# Designing a minibinder against a Bacillus cereus group transglycosylase

The target is a transglycosylase from the Bacillus cereus group.

Target sequence: MKTNVTCSHCQHEYKINEIKTKRVTEDIEEHYFVCPECGGEQNCFYVDKVVRKLMQHQKNLRFRLQKATSVKRKQKVWDELQETNEKVAVELDRVRKEVEGAK

Starting binder sequence: QSEESAEEFIQFILLFFRSHARNNPEFREAYKAVVNELEKIFVENGGSPDFKKALKDFIRSYSNVPELAEALQIAENLIDSAEQ

This is the structural model for those sequences.
């Protein structure tokens, strides 16, 4: 698979060199990358305080999963991680709708 | 290179896929399968030198699934960029 992305604005093919962050509202940040040819932006996602807290919980669960030594404990931590993953998906959608729906 | 750095990288990729899955509900189950497998790769390989290779190998195994193609191209590009 070729690893270049195609800019949706100008069709330039390029490699992403950094992910940028900008504040959209007081609490909401956007993560995005930029076409070097035309300056067109491509959204990755929006995050707010609720999403950031869930992300910290995911991080804690992933490390607990790496360190778990029994099958039973691994399964319990994995199940909790899947629950948290679903909450993150719901909250990411809510934040996107807040930003994009307000326009 | 550290387990912390690997976790931060995988977190970004998983958030990207989860956000993209919400935009494409008819392919939601395909995105869930990819996300779950990527997370297992981190749990099994995070912090090891094989982590990025395992990620790339997995992503390439899905290269012929057209509904995932754009998201997978972006993910692989980000993995390659992190190697720089």
């Amino acid at each position: 698979m070729k690893t270049n992305v195609t800019c949706s604005h100008c069709q330039h093919e390029y490699k992403i060199n950094e992910i940028k962050t900008k504040r959209v509202t007081e609490d909401i940040e956007e993560h995005y990358f930029v076409c070097p040819e035309c300056g067109g932006e491509q959204n990755c996602f929006y995050v707010d305080k609720v999403v950031r807290k869930l992300m910290q919980h995911q991080k804690n669960l992933r490390f607990r999963l790496q360190k778990a030594t029994s099958v039973k404990r691994k399964q319990k931590v994995w199940d909790e991680l899947q629950e948290t993953n679903e909450k993150v998906a719901v909250e990411l959608d809510r934040v996107r709708k807040e930003v994009e729906g307000a326009k | 290179q550290s387990e912390e750095s690997a976790e931060e990288f995988i977190q970004f990729i998983l958030l990207f896929f989860r956000s993209h899955a919400r935009n494409n509900p008819e392919f939601r189950e395909a995105y869930k399968a990819v996300v779950n497998e990527l997370e297992k790769i981190f749990v099994e390989n995070g912090g090891s030198p094989d982590f990025k290779k395992a990620l790339k190998d997995f992503i390439r195994s899905y290269s012929n699934v057209p509904e995932l193609a754009e998201a997978l191209q972006i993910a692989e590009n980000l993995i390659d960029s992190a190697e720089q």

All structures here are computational predictions, and every outcome is calculated from the modelled interface rather than measured.

## Helices 1, 2 and 4 of the binder

What do Glu39→Arg and Gln73→Tyr do to the starting binder? The pair is predicted to be strongly deleterious, so the starting design remains the parent. Binder Glu39 forms a salt bridge with target Arg62 and a hydrogen bond with Asn85, while binder Gln73 only grazes the target. The mutant cannot be placed reliably, but repulsion between the new arginine and Arg62 is a plausible cause.

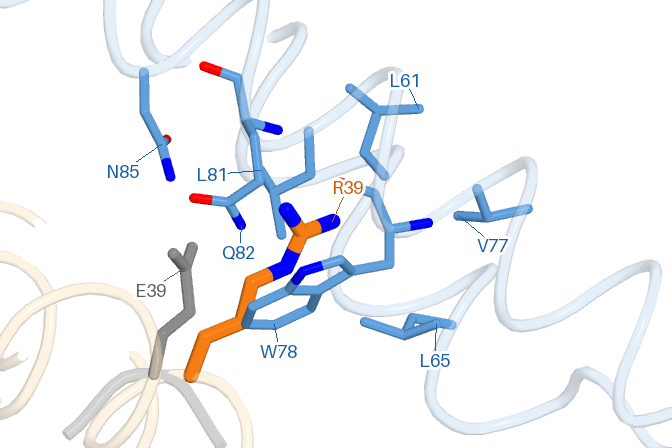
Glu39→Arg laid onto the parent's pose, with the old side chain gray, the new one orange, and target residues including Trp78, Leu81 and Asn85 blue. Throughout, dashed lines are the polar contacts of just the one model drawn; only those that persist from model to model count as bonds in the text.

How do Asn23→Lys and Glu39→Asp fare? This design ranks higher and becomes the parent. Aspartate keeps the bonds to target Arg62 and Asn85, and binder Val35 now also meets Asn85. Position 23 makes no consistent contact either way. The shorter acid may let helix 2 sit closer, although its effect is not isolated.

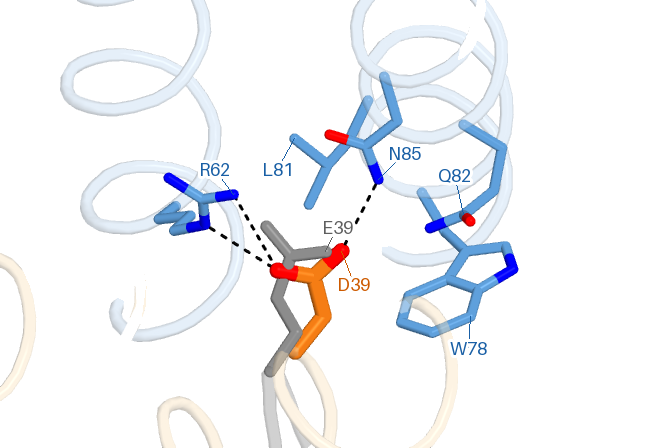
Glu39→Asp among target Arg62, Trp78, Leu81 and Asn85.

What follows from Glu3→Leu, Arg18→Lys and Ser19→Gly? Binding is predicted to be greatly impaired, and the parent stays. Binder Lys18 lacks arginine's salt bridge to target Asp93, Gly19 gives up serine's contact with target Phe45, and position 3 is peripheral. Glycine may also destabilize helix 1, but the three effects cannot be separated.

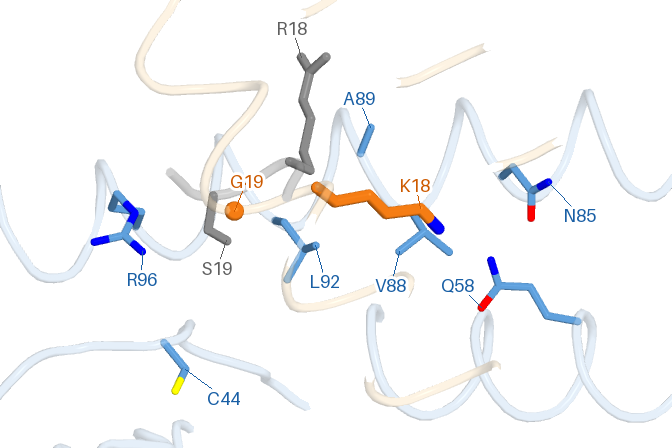
Arg18→Lys and Ser19→Gly near target Cys44, Ala89 and Leu92.

Do the isomer swaps Ile10→Leu and Leu78→Ile matter? The design ranks lower and is dropped. Binder Leu10 gains contact with target Arg62, and residue 78 still lies against target Ile16 and Ile19. These contacts do not explain the decline.

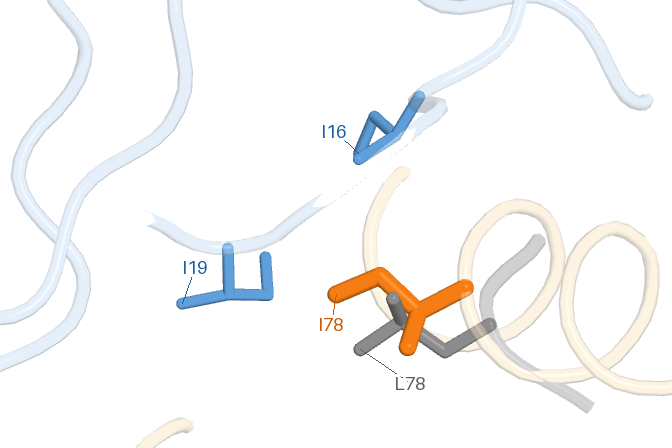
Leu78→Ile beside target Ile16 and Ile19.

What happens with Glu3→His, Leu15→Glu and Ser19→Asn? They are expected to reduce affinity sharply and are discarded. In the parent, Leu15 rests against target Phe45, Met55 and Leu92, and Ser19 also touches Phe45. No dependable arrangement emerges for the mutant. Burying a charge in that hydrophobic patch is a likely cost, though the other mutations may contribute.

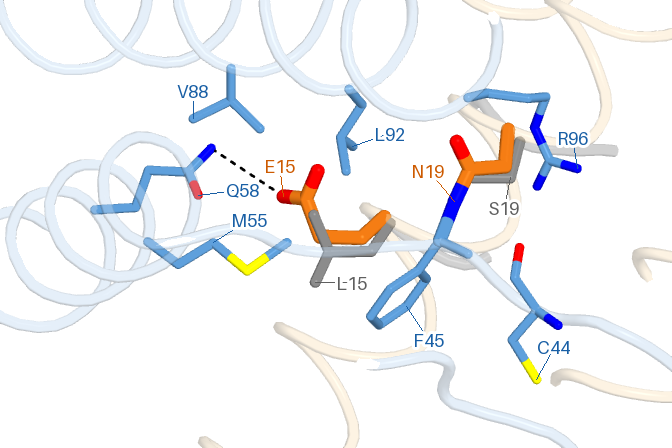
Leu15→Glu and Ser19→Asn with target Phe45, Met55 and Leu92.

How does the binder respond to Glu7→Lys with Arg28→Ala? It ranks far below the parent, which is retained. Binder Glu7 lies against target Lys59, Arg62 and Phe63 and pairs with the arginine's charge, whereas binder Arg28 has no lasting contact. The new complex is too uncertain to read, but a lysine would probably be repelled by those basic neighbours.

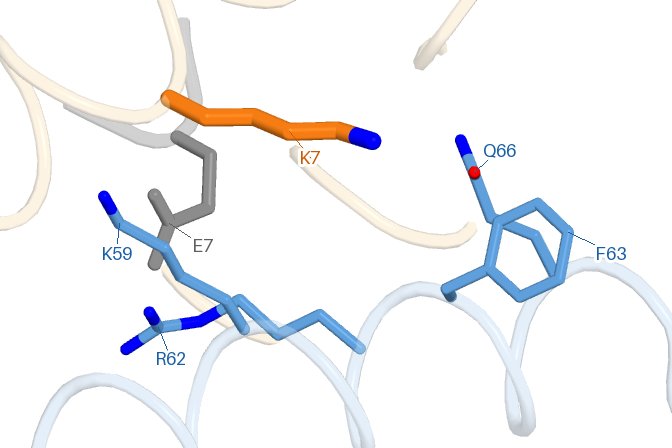
Glu7→Lys facing target Lys59, Arg62 and Phe63.

## Around target Trp78 and along its helix

What is the effect of Asn36→Leu and Asp80→Glu? It is predicted to be neutral, and neither is kept. Binder Leu36 retains contact with target Trp78 and adds Gln82. Where Asp80 scarcely reaches the target, Glu80 touches its Thr3 and forms a salt bridge with its Lys15. Extra contacts need not bring a net gain, perhaps because exposed groups already interact well with water.

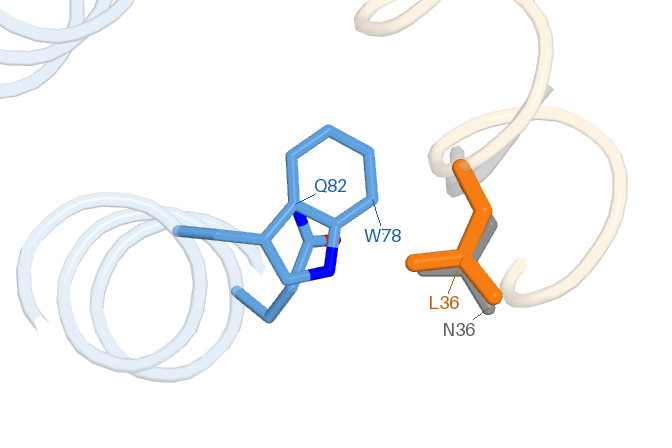
Asn36→Leu next to target Trp78 and Gln82.

Where does a design with Phe12→Trp and Asp39→Asn rank? It falls below the parent and is set aside. Binder Trp12 touches the same target residues as phenylalanine: Ile19, Cys44 and Phe45. Binder Asn39 reduces the salt bridge with target Arg62 to a hydrogen bond, and hydrogen bonds to target Gln58 and Gln66 disappear elsewhere. This fits a preference for negative charge at 39, although tryptophan's bulk could also matter.

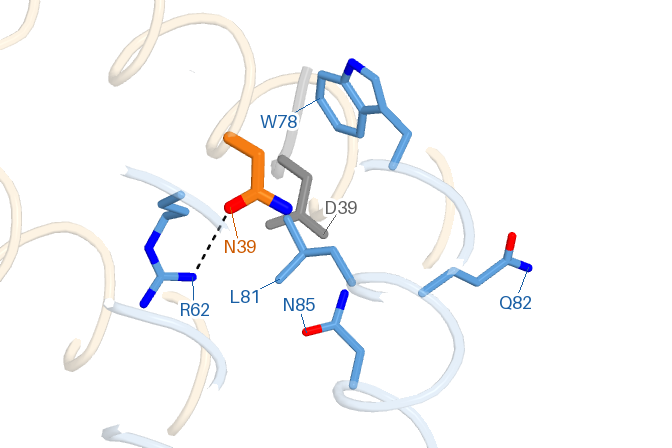
Asp39→Asn with target Arg62, Trp78 and Leu81.

What comes of Arg18→Leu, Asn36→Gln and Asn77→Ala? Together they are predicted to improve binding, and all three enter the parent. Binder Leu18 gives up the salt bridge to target Asp93 and settles against Asn85, Val88 and Ala89. Binder Gln36 stays on target Trp78, while Ala77 touches target Thr3 and Ile16 without asparagine's hydrogen bonds to their backbone. Helix 1 also gains contacts with target His31, Ala89 and Arg96. Better nonpolar packing may outweigh the lost polar bonds, but no single mutation can be credited.

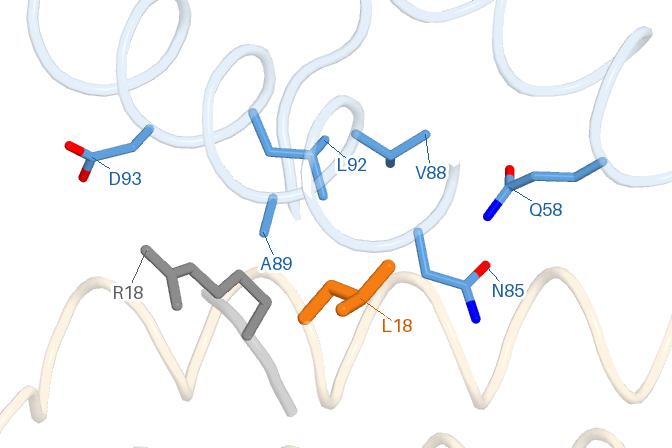
Arg18→Leu near target Asn85, Val88, Ala89 and Asp93.

## The binder's aromatic residues and the target's N-terminus

How do Phe42→Arg and Ala77→Pro affect this parent? They are predicted to be highly deleterious and are not adopted. Binder Phe42 covers target Arg62, Phe63 and Gln66, whereas arginine retains only Arg62 and brings like charges together. Binder Pro77 loses contact with target Ile16 and, lacking a backbone NH, may distort helix 4.

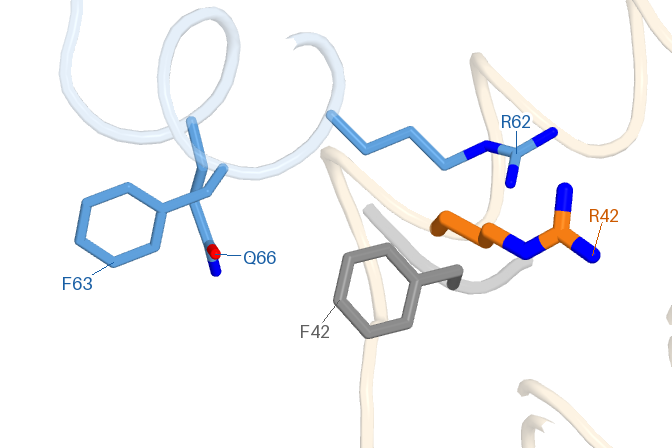
Phe42→Arg beside target Arg62, Phe63 and Gln66.

What about Phe12→Leu, Phe16→Lys and Lys40→Arg? A large loss of affinity is expected, so the parent stands. Binder Phe12 contacts target Ile19, His31, Cys44 and Phe45, while leucine meets Phe45, Met55 and Leu92, suggesting a shifted binder. Binder residue 16 leaves target Cys44 and puts a positive charge near Arg96, and residue 40 nearly loses target Trp78. Any of these could contribute.

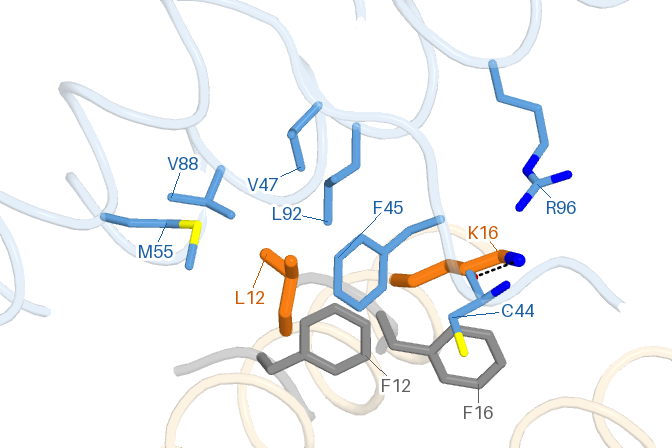
Phe12→Leu and Phe16→Lys, with the parent laid onto the new pose, near target Cys44, Phe45 and Arg96.

What do two alanines, Ser19→Ala and Glu76→Ala, bring? The pair is predicted to be beneficial and is carried forward. Binder residue 19 only brushes the target before and after. Residue 76 moves from target Thr3 to Met1, which binder Lys56 and Ile59 now also touch, while some contacts from binder positions 77 and 80 are lost. The gain may reflect a resettled target N-terminus, alanine's preference for helices, or both.

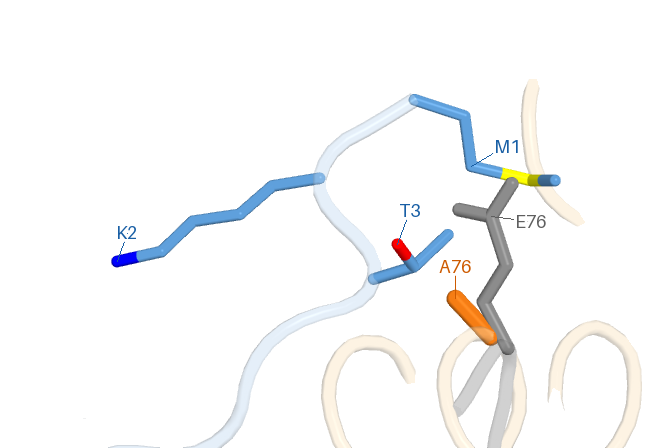
Glu76→Ala with target Met1, Lys2 and Thr3.

## The target helix from Met55 to Gln66

How does the combination of Gln11→Gly, Leu15→Asn and Val43→Leu compare? It ranks about level with the parent, which stays. Binder Gly11 loses glutamine's contact with target Met55 and its hydrogen bonds to Gln58 and Arg62. Binder Asn15 still touches target Phe45 and Met55 and bonds to Gln58, possibly compensating. Binder Leu43 reaches target Gln66 as well as Leu65.

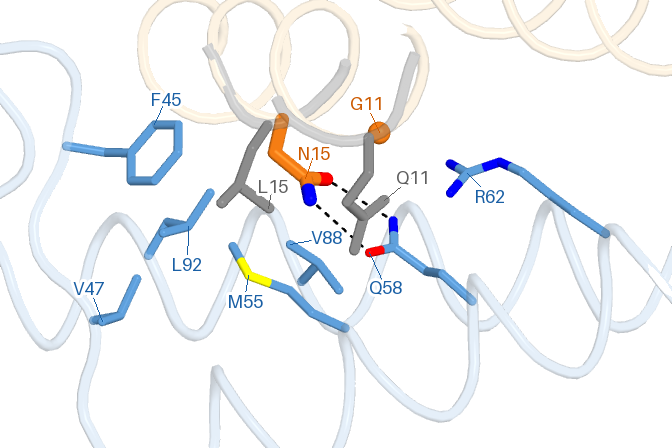
Gln11→Gly and Leu15→Asn among target Phe45, Met55, Gln58 and Arg62.

And Gln11→Gly with Leu15→Asn alone? The prediction is again neutral, leaving the parent unchanged. The hydrogen bond to target Gln58 once more passes from binder position 11 to 15. Since this design differs from the previous one only at 43, Val43→Leu appears to matter little here.

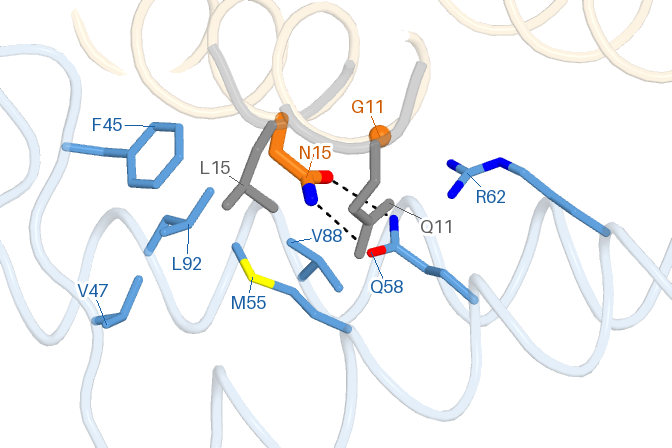
Gln11→Gly and Leu15→Asn near target Met55, Gln58 and Arg62.

What results from Gln11→Met, Arg28→Ala and Phe42→Met? They are predicted to impair binding and are left behind. Binder Met11 touches target Met55 and Gln58 without glutamine's hydrogen bonds, and Ala28 loses only a faint contact with target Glu86. Binder Met42 keeps target Arg62 but loses Phe63 and Gln66, and the salt bridge from binder Glu4 to target Lys59 disappears. The missing ring and the unreplaced hydrogen bonds are both possible causes.

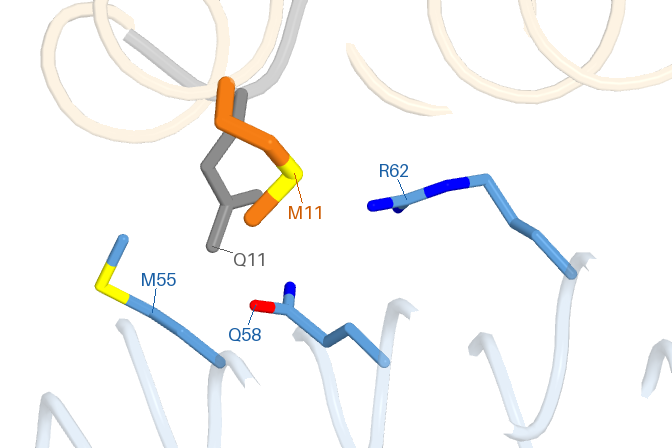
Gln11→Met against target Met55, Gln58 and Arg62.

Do Glu3→Leu and Val43→Leu shift the ranking? It hardly moves, and the parent is kept. Binder Leu3 rests on target Phe63, which glutamate only skims, and binder Leu43 adds packing and a backbone hydrogen bond with target Gln66. The contacts leave open why these additions bring no predicted gain.

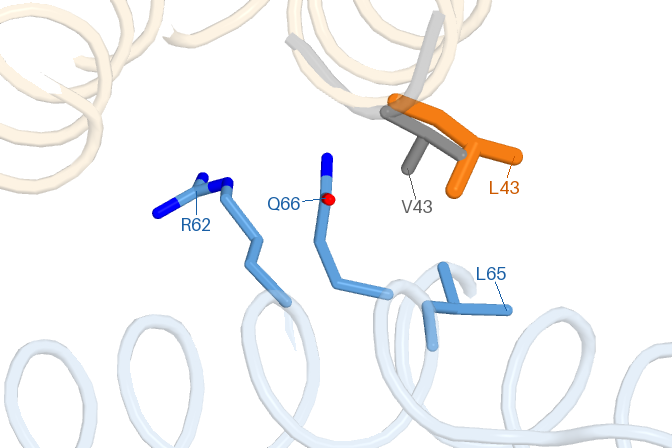
Val43→Leu beside target Arg62, Leu65 and Gln66.

## The whole interface

The best design carries Arg18→Leu, Ser19→Ala, Asn23→Lys, Asn36→Gln, Glu39→Asp, Glu76→Ala and Asn77→Ala. It ranks far higher than the start, and its interface is predicted with confidence.

Final binder sequence: QSEESAEEFIQFILLFFLAHARKNPEFREAYKAVVQELDKIFVENGGSPDFKKALKDFIRSYSNVPELAEALQIAAALIDSAEQ

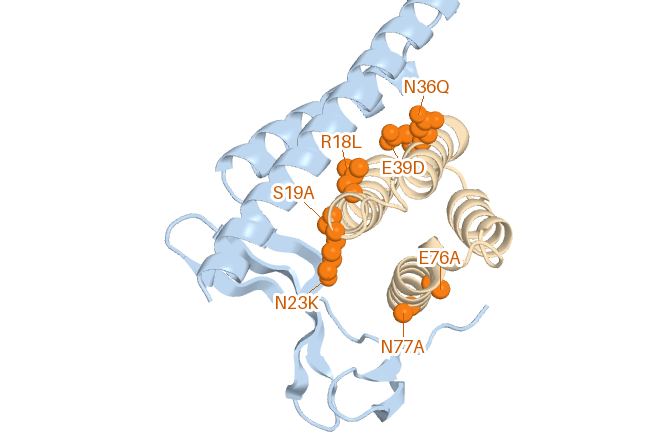
The final complex, with the target pale blue, the binder pale orange, and side chains that differ from the start as orange spheres.

Because mutations come in groups, preferences at single positions are inferences. The predictions favor acids at binder positions 4, 7 and 39, facing target Lys59 and Arg62, with aspartate at 39. They favor phenylalanine at binder positions 12 and 16 near target Cys44, and at 42 against target Arg62 and Phe63. Leucine suits binder position 18, beside target Val88 and Ala89, and position 78, against target Ile16 and Ile19. Binder Gln11 and Leu15 cover target Met55, although glycine and asparagine are tolerated there as a pair. Small, helix-friendly alanine fits binder positions 19, 76 and 77.

The predictions disfavor positive charge at binder positions 7, 16, 39 and 42, an acid at 15, and helix-weakening residues such as glycine at 19 or proline at 77. Extra contacts from positions 3, 36, 43 and 80 are not, by themselves, expected to enhance affinity.